A helical protein surface poses a double problem for a binder: its nonpolar patches need side chains of matching shape, while the polar groups among them need new partners for any water they give up. The target here is a DUF1801 domain-containing protein from Maritimibacter, and the binder is a nanobody.

Target sequence: MAGKAETDDMKALAQRLVAIIHAALPDATLGQKWNAPSFAVAGRDLITLNLPPKGGQVRVIFHRGAKAKDTDTGARLIDEPEGRLTWPSDQRAIACFKLGEDIDGDWLSRVCQNWVRAAALG

Starting nanobody: QVQLQESGGGLVQPGGSLRLSCAASGSTFSILAIGWYRQVPGKERELVATITSSGSTLFADSARGRFTISRGNAKNTVYLQMNNLKPEDTAVYYCWSLVREERISFTWGQGTQVTVSS

Predicted complex (target, then binder):
Amino acid sequence: MAGKAETDDMKALAQRLVAIIHAALPDATLGQKWNAPSFAVAGRDLITLNLPPKGGQVRVIFHRGAKAKDTDTGARLIDEPEGRLTWPSDQRAIACFKLGEDIDGDWLSRVCQNWVRAAALG
Amino acid sequence: QVQLQESGGGLVQPGGSLRLSCAASGSTFSILAIGWYRQVPGKERELVATITSSGSTLFADSARGRFTISRGNAKNTVYLQMNNLKPEDTAVYYCWSLVREERISFTWGQGTQVTVSS
Repeated sequence: MAGKAETDDMKALAQRLVAIIHAALPDATLGQKWNAPSFAVAGRDLITLNLPPKGGQVRVIFHRGAKAKDTDTGARLIDEPEGRLTWPSDQRAIACFKLGEDIDGDWLSRVCQNWVRAAALG
Repeated sequence: QVQLQESGGGLVQPGGSLRLSCAASGSTFSILAIGWYRQVPGKERELVATITSSGSTLFADSARGRFTISRGNAKNTVYLQMNNLKPEDTAVYYCWSLVREERISFTWGQGTQVTVSS
């Protein structure tokens, strides 16, 4: 498989993730950060995609913007009992979606909704 | 399994208009989102426009202001009205649907060619 074909597959995966997130968060607005989709609620970017140059996966980055002080104490912004998120800090989480892997759309939808709800409260 | 049927593609002069249709059919399901992607051979596939079941829309920058997307009344049909077409809009346009049965899944159409040329 040529690198071009893998790049197209990465874009297709990202576009599928955008569709799921948009359906889960119909009030969010879509912008672009670093050539990738970023969903904002009430003017704050909260969910931003990342397409690593090396390929292989698309990451969905859950974050809270600049206003809240972030910490790394284990007091995570949301409860995610399936253990699928990676947490660089208490208010930053990452979901990885690999090429060729089925997307658990119900899980992603719940995480998106929970994240936006929690971010709005603080 | 949901099946998608596109129509409305064709040849048009620059500045012209086309209306694409996509009809979803199949057994019992919920349409969460439906819309359009396009691909020029040798280039990246890109989102054009998507509409959710609640009517929320999302457009690529290249389409915003020139294209509109709408759903048929109480229907599993989506329309893409493309105005002020440019040669850069030449592509195969694929309908895409995000559906829920037990799980959320994706369905693609076979594509319809849009050619914008003098």

Residues are numbered sequentially along each chain, without an antibody numbering scheme. Every structure and outcome that follows is computed, and none is measured.

At the outset, the nanobody's framework meets the target's Lys11 and Gln15. Its CDR2 region lies against target His22, Pro26 and Leu30, and CDR3 covers target Arg16, Ala19 and Ile20 and reaches Asp106 on another helix. Each candidate carries a pair of nanobody substitutions and is compared with the template, the best design up to that point.

## Candidate 1

The substitution p.Leu32Gly removes a CDR1 side chain that grazes target Ala23, and p.Phe106Leu replaces a CDR3 ring resting on target Arg16, Ile20 and Ile103. When both are introduced, the predicted complex is weaker, and the template stands. No reliable pose emerges. Both changes shed nonpolar surface, which may leave the helix less well covered.

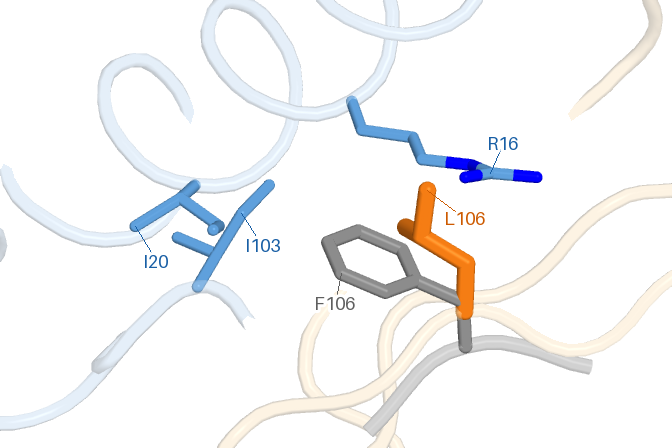
The p.Phe106Leu variant laid onto the template's pose, with the old side chain gray, the new one orange and target Arg16, Ile20 and Ile103 blue. Throughout, dashed lines are the polar contacts of just the one model drawn; a bond that most other predictions lack is treated as absent in the text.

## Candidate 2

Here p.Leu58Ile alters a CDR2 residue lying on target His22 and Leu30, and p.Leu98Arg a CDR3 residue lying on target Ala19 and Ile20. The computed effect is reduced engagement, so neither is kept. The binding geometry is uncertain. A charge on a nonpolar patch is a plausible cost, though isoleucine's branching may also matter.

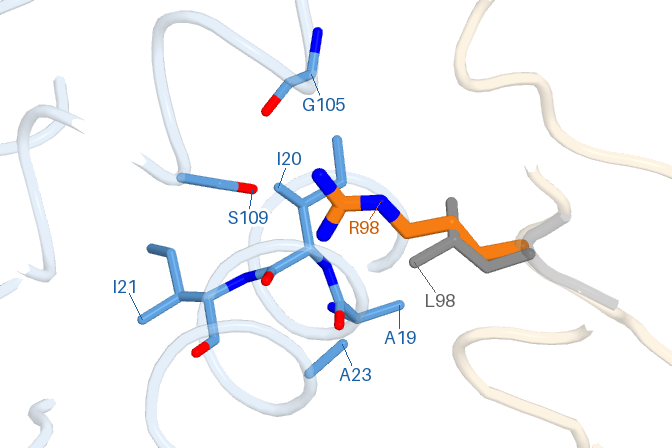
The p.Leu98Arg variant overlaid on the template's pose, near target Ala19, Ile20 and Ala23.

## Candidate 3

In CDR3, p.Glu101Leu changes a residue with no lasting target contact, while p.Ile104Arg changes one packed against target Gly105 and Asp106. Predicted binding deteriorates, and the pair is dropped. The complex cannot be modelled with confidence. Arginine might in principle pair with the aspartate, but this position may be better served by nonpolar packing.

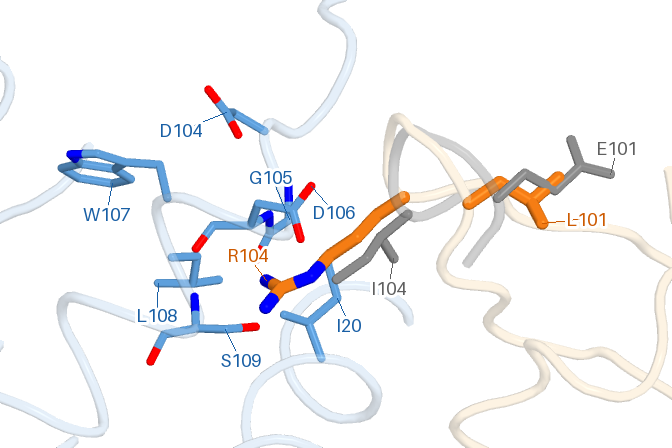
The p.Ile104Arg and p.Glu101Leu variant placed on the template's pose, around target Ile20, Gly105 and Asp106.

## Candidate 4

This candidate combines p.Leu32Lys, at the fringe of target Ala23, with p.Leu98Pro, over target Ala19 and Ile20. For binding, the pair is predicted to be detrimental and is discarded. No dependable pose is found. Proline lacks leucine's reach and constrains the backbone, while lysine brings charge toward a nonpolar residue; either could be responsible.

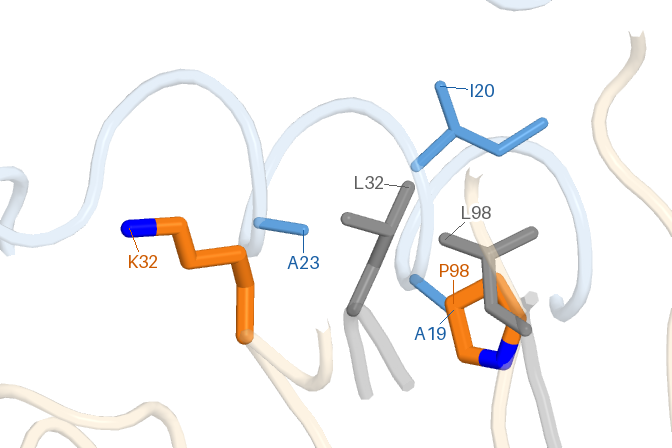
The substitutions p.Leu98Pro and p.Leu32Lys, with target Ala19, Ile20 and Ala23.

## Candidate 5

Now p.Leu58Met, facing target His22 and Leu30, accompanies p.Leu98Arg, facing target Ala19 and Ile20. After these substitutions, the expected affinity is lower, and the template is unchanged. The pose is again unresolved. Arginine is common to this candidate and candidate 2, which casts suspicion on it without clearing either replacement for Leu58.

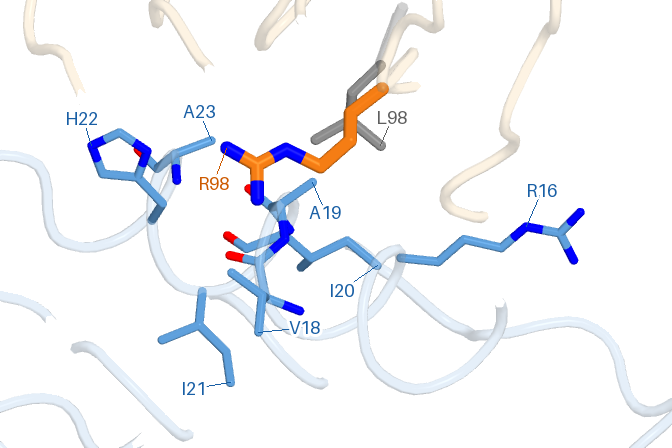
The p.Leu98Arg variant set on the template's pose, beside target Ala19, Ile20 and neighboring helix residues.

## Candidate 6

Within CDR2, p.Thr52Ser trims a side chain packed on target His22, and p.Thr57Leu enlarges one that only brushes it. With these in place, the modelled complex is weaker, and neither is retained. Its arrangement remains doubtful. Serine lacks threonine's methyl group, so poorer packing on the histidine ring is one possible explanation.

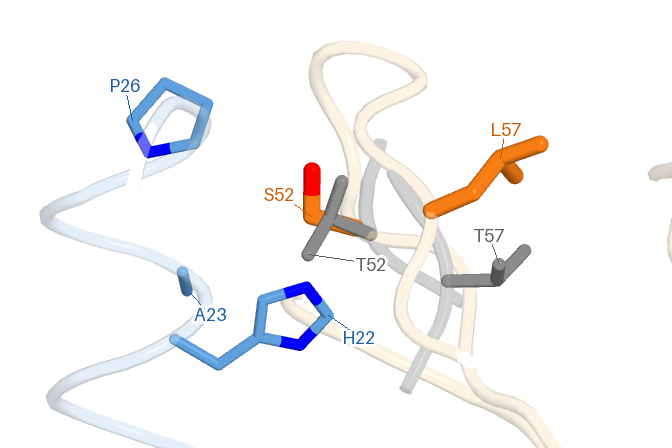
The substitutions p.Thr52Ser and p.Thr57Leu, with target His22, Ala23 and Pro26.

## Candidate 7

Adjacent CDR3 acids are replaced: p.Glu101Leu at a position without steady contact, and p.Glu102Pro at one that skims target Asp106. Predicted engagement improves, and this candidate becomes the template.

Contacts at both positions stay as they were, and framework Glu44 now lies near the like-charged target Asp8, so the contacts do not explain the gain. Removing negative charge near target Asp106 may help, as may stiffening the loop with proline. The presence of Leu101 here also points toward Arg104 as the liability in candidate 3.

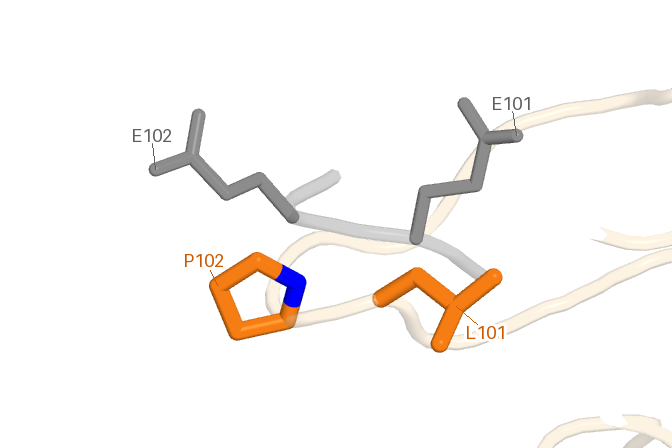
The substitutions p.Glu102Pro and p.Glu101Leu, with no target residue near enough to draw.

## Candidate 8

With p.Leu58Glu, an acid replaces the leucine on target His22 and Leu30; with p.Ile104Phe, a ring replaces the isoleucine on target Gly105 and Asp106. Computed binding deteriorates sharply, and both are set aside. No convincing pose results. A carboxylate is costly to bury against leucine, and a rigid ring may fit poorly against the helix at Gly105.

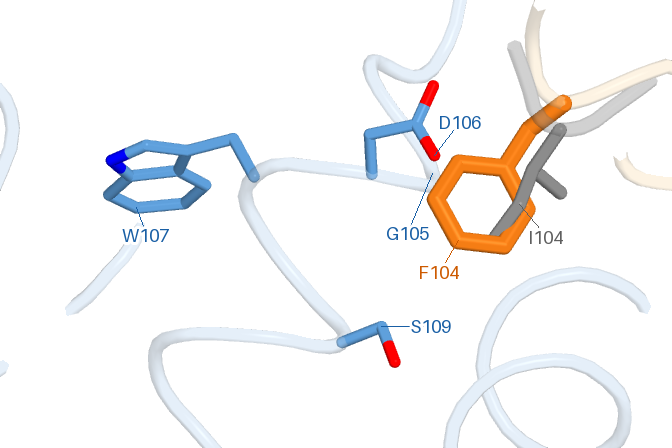
The p.Ile104Phe variant superposed on the template's pose, by target Gly105, Asp106, Trp107 and Ser109.

## Candidate 9

The substitution p.Arg100Lys changes the CDR3 partner in a salt bridge with target Asp106, and p.Phe106Trp enlarges the ring lying on target Arg16. The combination is predicted to be detrimental and goes no further. The pose is uncertain. Both changes preserve chemical class, which suggests that geometry matters: lysine lacks arginine's planar, forked end, and tryptophan needs more room.

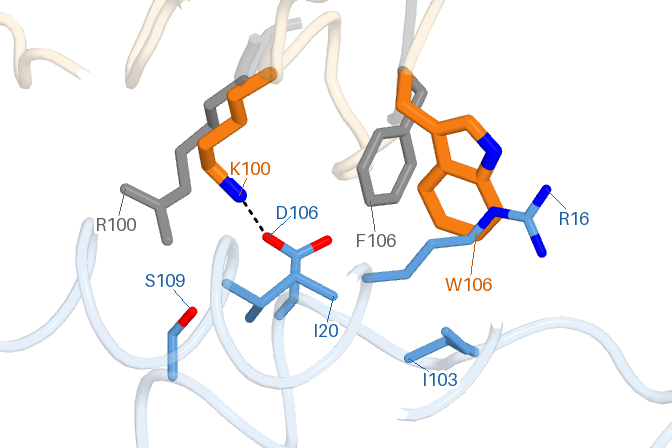
The substitutions p.Phe106Trp and p.Arg100Lys, with target Arg16, Ile20 and Asp106.

## Candidate 10

Both p.Thr52Ile and p.Leu58Phe alter residues packed on target His22, the latter also touching target Leu30. The expected affinity is much lower, so the template remains. No trustworthy complex is obtained. Enlarging both side chains may crowd the histidine; since serine at 52 also appears in a losing pair, that position may need a close match in size.

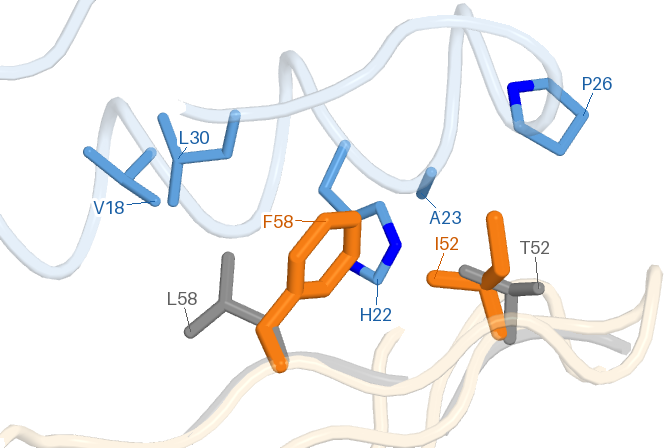
The p.Leu58Phe and p.Thr52Ile variant laid over the template's pose, around target His22, Pro26 and Leu30.

## Candidate 11

The substitutions p.Phe29Ser in CDR1 and p.Ser105Arg in CDR3 affect residues with no consistent target contact. When they are introduced, the predicted complex is tighter, and both enter the template. Neither new side chain engages the target steadily. In the framework, Tyr37 regains a hydrogen bond to the backbone of target Gln15, while Leu47 stops packing on that residue. Any benefit is probably indirect.

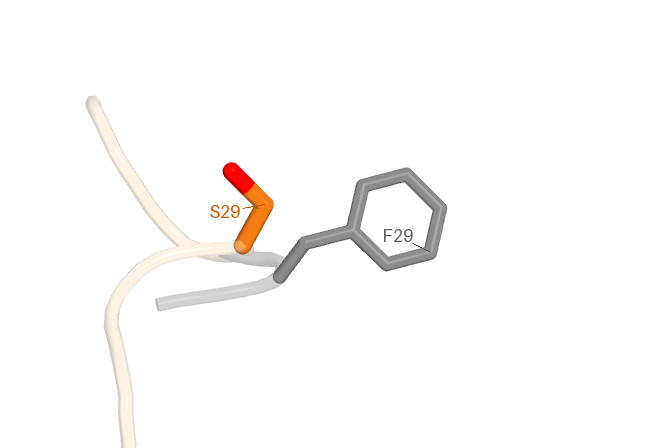
The substitution p.Phe29Ser, with no target residue within drawing range.

## Candidate 12

Here p.Ser54Gly removes a CDR2 side chain at the edge of target Pro26, and p.Trp96Phe shrinks the ring on target Ala19 at the base of CDR3. Modelled engagement improves, and the pair is carried forward.

Phe96 still covers the alanine, and Gly54 makes no steady contact. The backbone hydrogen bond to target Gln15 passes from nanobody Arg45 to Leu47, Tyr37 stops packing on that glutamine, and Glu44 loses its salt bridge to target Lys11. The smaller ring may let the helix settle differently, although glycine's flexibility could contribute.

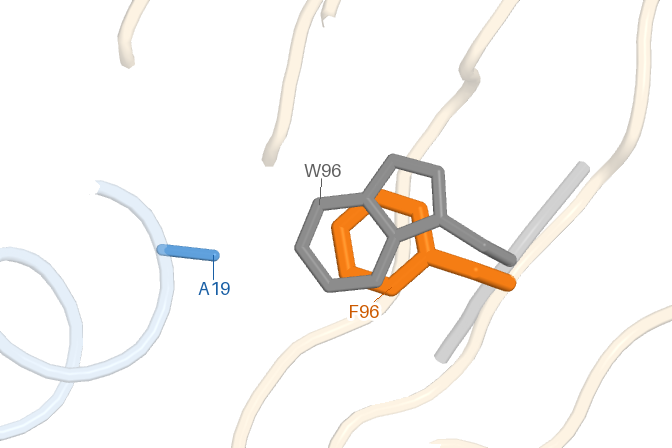
The substitution p.Trp96Phe, with target Ala19.

## Candidate 13

The substitution p.Leu58Gln puts an amide where leucine meets target Val18, His22 and Leu30, and p.Phe106Trp enlarges the ring over target Arg16, Ala19 and Ile20. Predicted binding deteriorates greatly, and neither is adopted. Gln58 hydrogen-bonds to the backbone of target Ala28 but loses Val18, while Trp106 loses Ile20. The new polar contact apparently cannot repay the lost nonpolar packing.

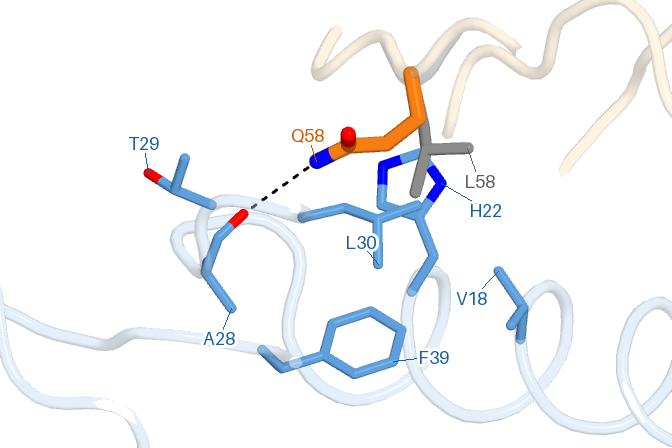
The substitution p.Leu58Gln, with target Val18, His22, Ala28 and Leu30.

## Candidate 14

In this candidate, p.Thr50Ser shortens a CDR2 residue that just reaches target His22, and p.Phe96Leu removes the ring from target Ala19. The pair is computed to be strongly detrimental, and the template holds.

Ser50 gains a hydrogen bond to the histidine, but Ser56 loses its own. Leu96 only grazes target Gln15 and Ala19, Phe106 leaves Ala19, and Tyr37 trades its hydrogen bond with Gln15 for packing. Since tryptophan and phenylalanine both cover the alanine, an aromatic face at 96 probably helps seat the helix.

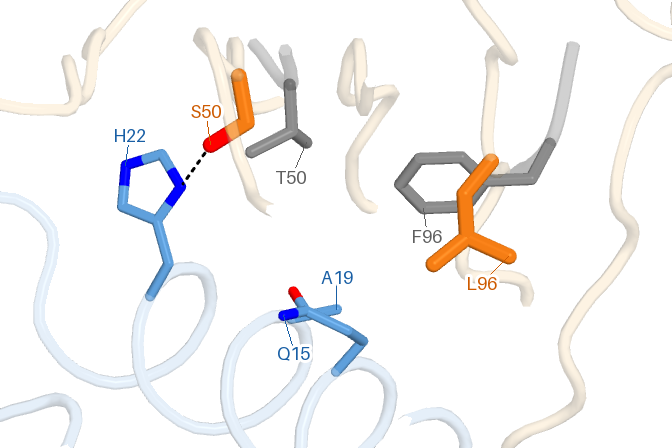
The substitutions p.Thr50Ser and p.Phe96Leu, with target Gln15, Ala19 and His22.

## Candidate 15

The substitution p.Thr50Gln lengthens the residue bordering target His22, while p.Ile104Met changes one that packs on target Gly105 and Asp106 and hydrogen-bonds to the latter through its backbone. After both, the predicted affinity is higher, and this candidate takes over as template.

Gln50 packs on target Ala19 and hydrogen-bonds to its backbone and to His22. Met104 keeps the backbone bond and the Gly105 contact, exchanging packing on Asp106 for target Ile20. Glutamine seems to span a gap that threonine and serine cannot, and flexible, uncharged methionine reaches the nonpolar patch. Either or both may supply the gain.

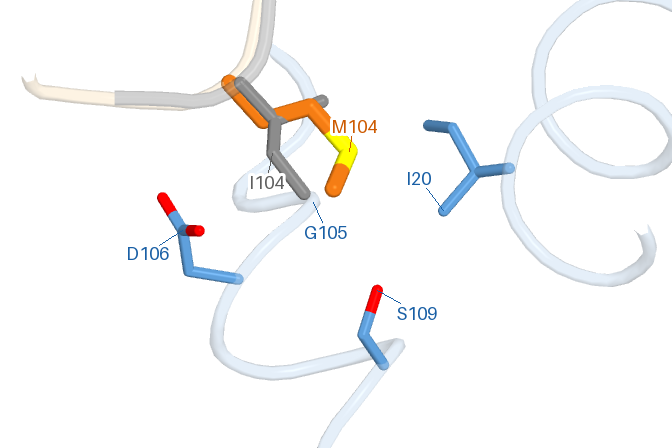
The substitution p.Ile104Met, with target Ile20, Gly105, Asp106 and Ser109.

## Candidate 16

With p.Ser56Lys, CDR2 gives up a serine that hydrogen-bonds to target His22 and to the backbone of Pro26, on which it also packs. Alongside it, p.Pro102Glu restores an acid near target Asp106. The modelled complex is weaker, and both are rejected. Lys56 stays on the proline and forms a salt bridge with target Asp27, but the serine's hydrogen bonds vanish; Glu102 makes no stable contact. A surface ion pair may be a poor exchange for those bonds, and losing nanobody Pro102 may add to the cost.

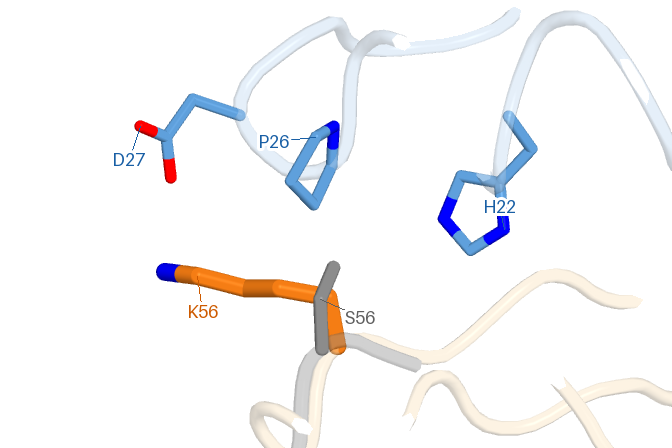
The substitution p.Ser56Lys, with target His22, Pro26 and Asp27.

## Candidate 17

The substitutions p.Leu98Gln and p.Phe106His bring polarity to positions packed on target Ile20, with Phe106 also covering target Arg16 and Ala19. Predicted engagement is greatly reduced, and the template is kept. The pose shifts: Gln98 moves to target Ala23, His106 disengages, and hydrogen bonds to target Gln15 and Pro26 are lost. New packing by nanobody Gln50 and Leu58 does not compensate, suggesting that nonpolar cover on Ile20 anchors the whole interface.

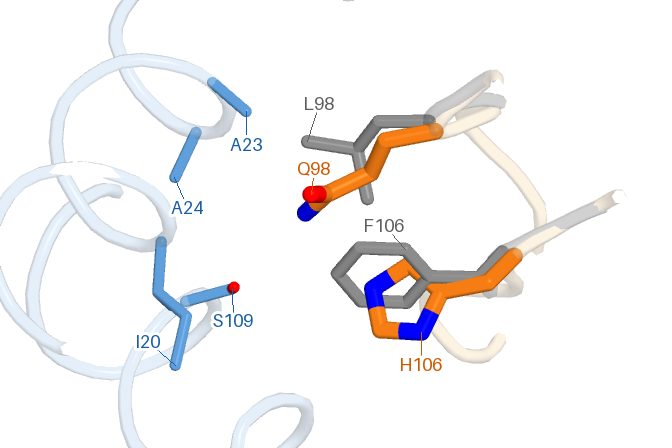
The substitutions p.Leu98Gln and p.Phe106His, with the template laid onto the new pose near target Ile20, Ala23 and Ala24.

## Candidate 18

Here p.Gln50Thr withdraws the amide linking target Ala19 and His22, and p.Arg105Ser reverts a residue without regular contact. Computed binding deteriorates markedly, so neither reversion is kept. The nanobody adopts a different pose, with Thr50 packing on and hydrogen-bonding to target Gln15 and Ser105 brushing target Pro37. This is consistent with Gln50 holding the helix in register, though an indirect role for Arg105 remains possible.

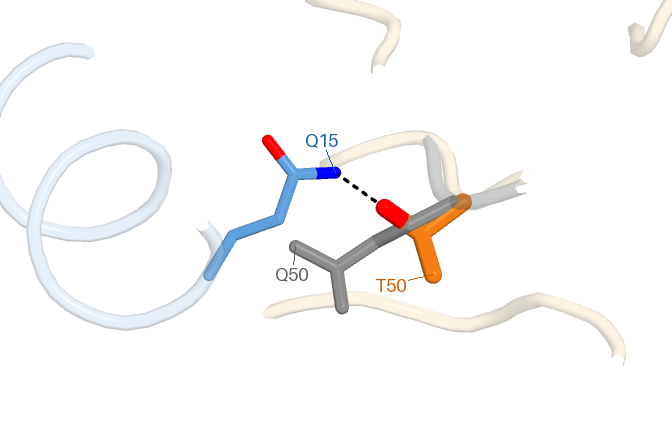
The substitution p.Gln50Thr, with the template laid onto the new pose beside target Gln15.

## Candidate 19

The substitution p.Arg100Thr removes the charge paired with target Asp106, and p.Phe106Leu removes the ring from target Arg16, Ala19 and Ile20. Together they are predicted to be highly detrimental, and both are discarded. No reliable pose survives. Threonine cannot form the salt bridge and leucine offers less packing surface, but their separate costs are unknown.

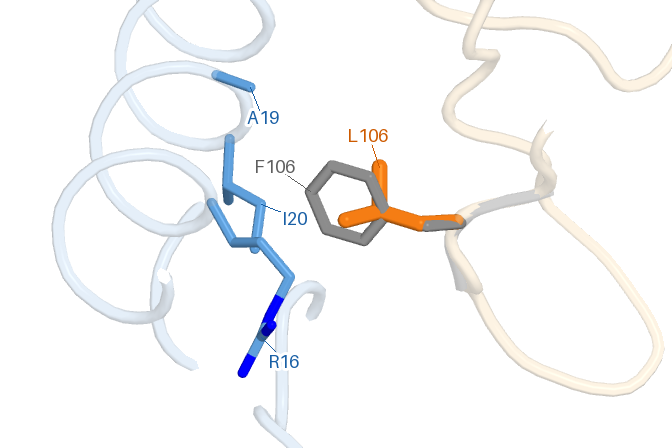
The p.Phe106Leu variant overlaid on the template's pose, with target Arg16, Ala19 and Ile20.

## What the site asks of a binder

The best design overall is candidate 15, which has a confidently modelled interface and is predicted to bind far better than the starting nanobody. It carries p.Phe29Ser, p.Thr50Gln, p.Ser54Gly, p.Trp96Phe, p.Glu101Leu, p.Glu102Pro, p.Ile104Met and p.Ser105Arg.

Final sequence: QVQLQESGGGLVQPGGSLRLSCAASGSTSSILAIGWYRQVPGKERELVAQITSGGSTLFADSARGRFTISRGNAKNTVYLQMNNLKPEDTAVYYCFSLVRLPRMRFTWGQGTQVTVSS

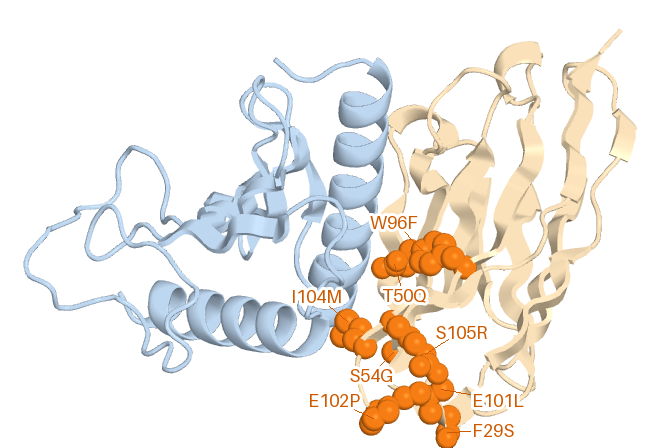
The final complex, with the target pale blue, the nanobody pale orange and the side chains that differ from the start as orange spheres.

Because substitutions come in pairs, preferences at single positions are inferences. The predictions favor a closely fitted nonpolar center over target Ala19 and Ile20, made by nanobody Phe96, Leu98, Met104 and Phe106, with Leu58 covering target His22 and Leu30.

Around that center, they favor polar side chains of the appropriate reach: nanobody Gln50 linking target Ala19 and His22, Ser56 linking target His22 and Pro26, and Arg100 pairing with target Asp106. In the final model, framework Tyr37 and Leu47 hold target Gln15, and Glu44 again pairs with target Lys11.

The predictions disfavor charged or polar residues at nanobody positions 58, 98 and 106, arginine or a ring at 104, a change of size at 52 or 106, loss of the ring at 96, and a return of the acid at 102. A new hydrogen bond or salt bridge is a poor bargain in these models when it comes with lost packing or displaces hydrogen bonds already in place.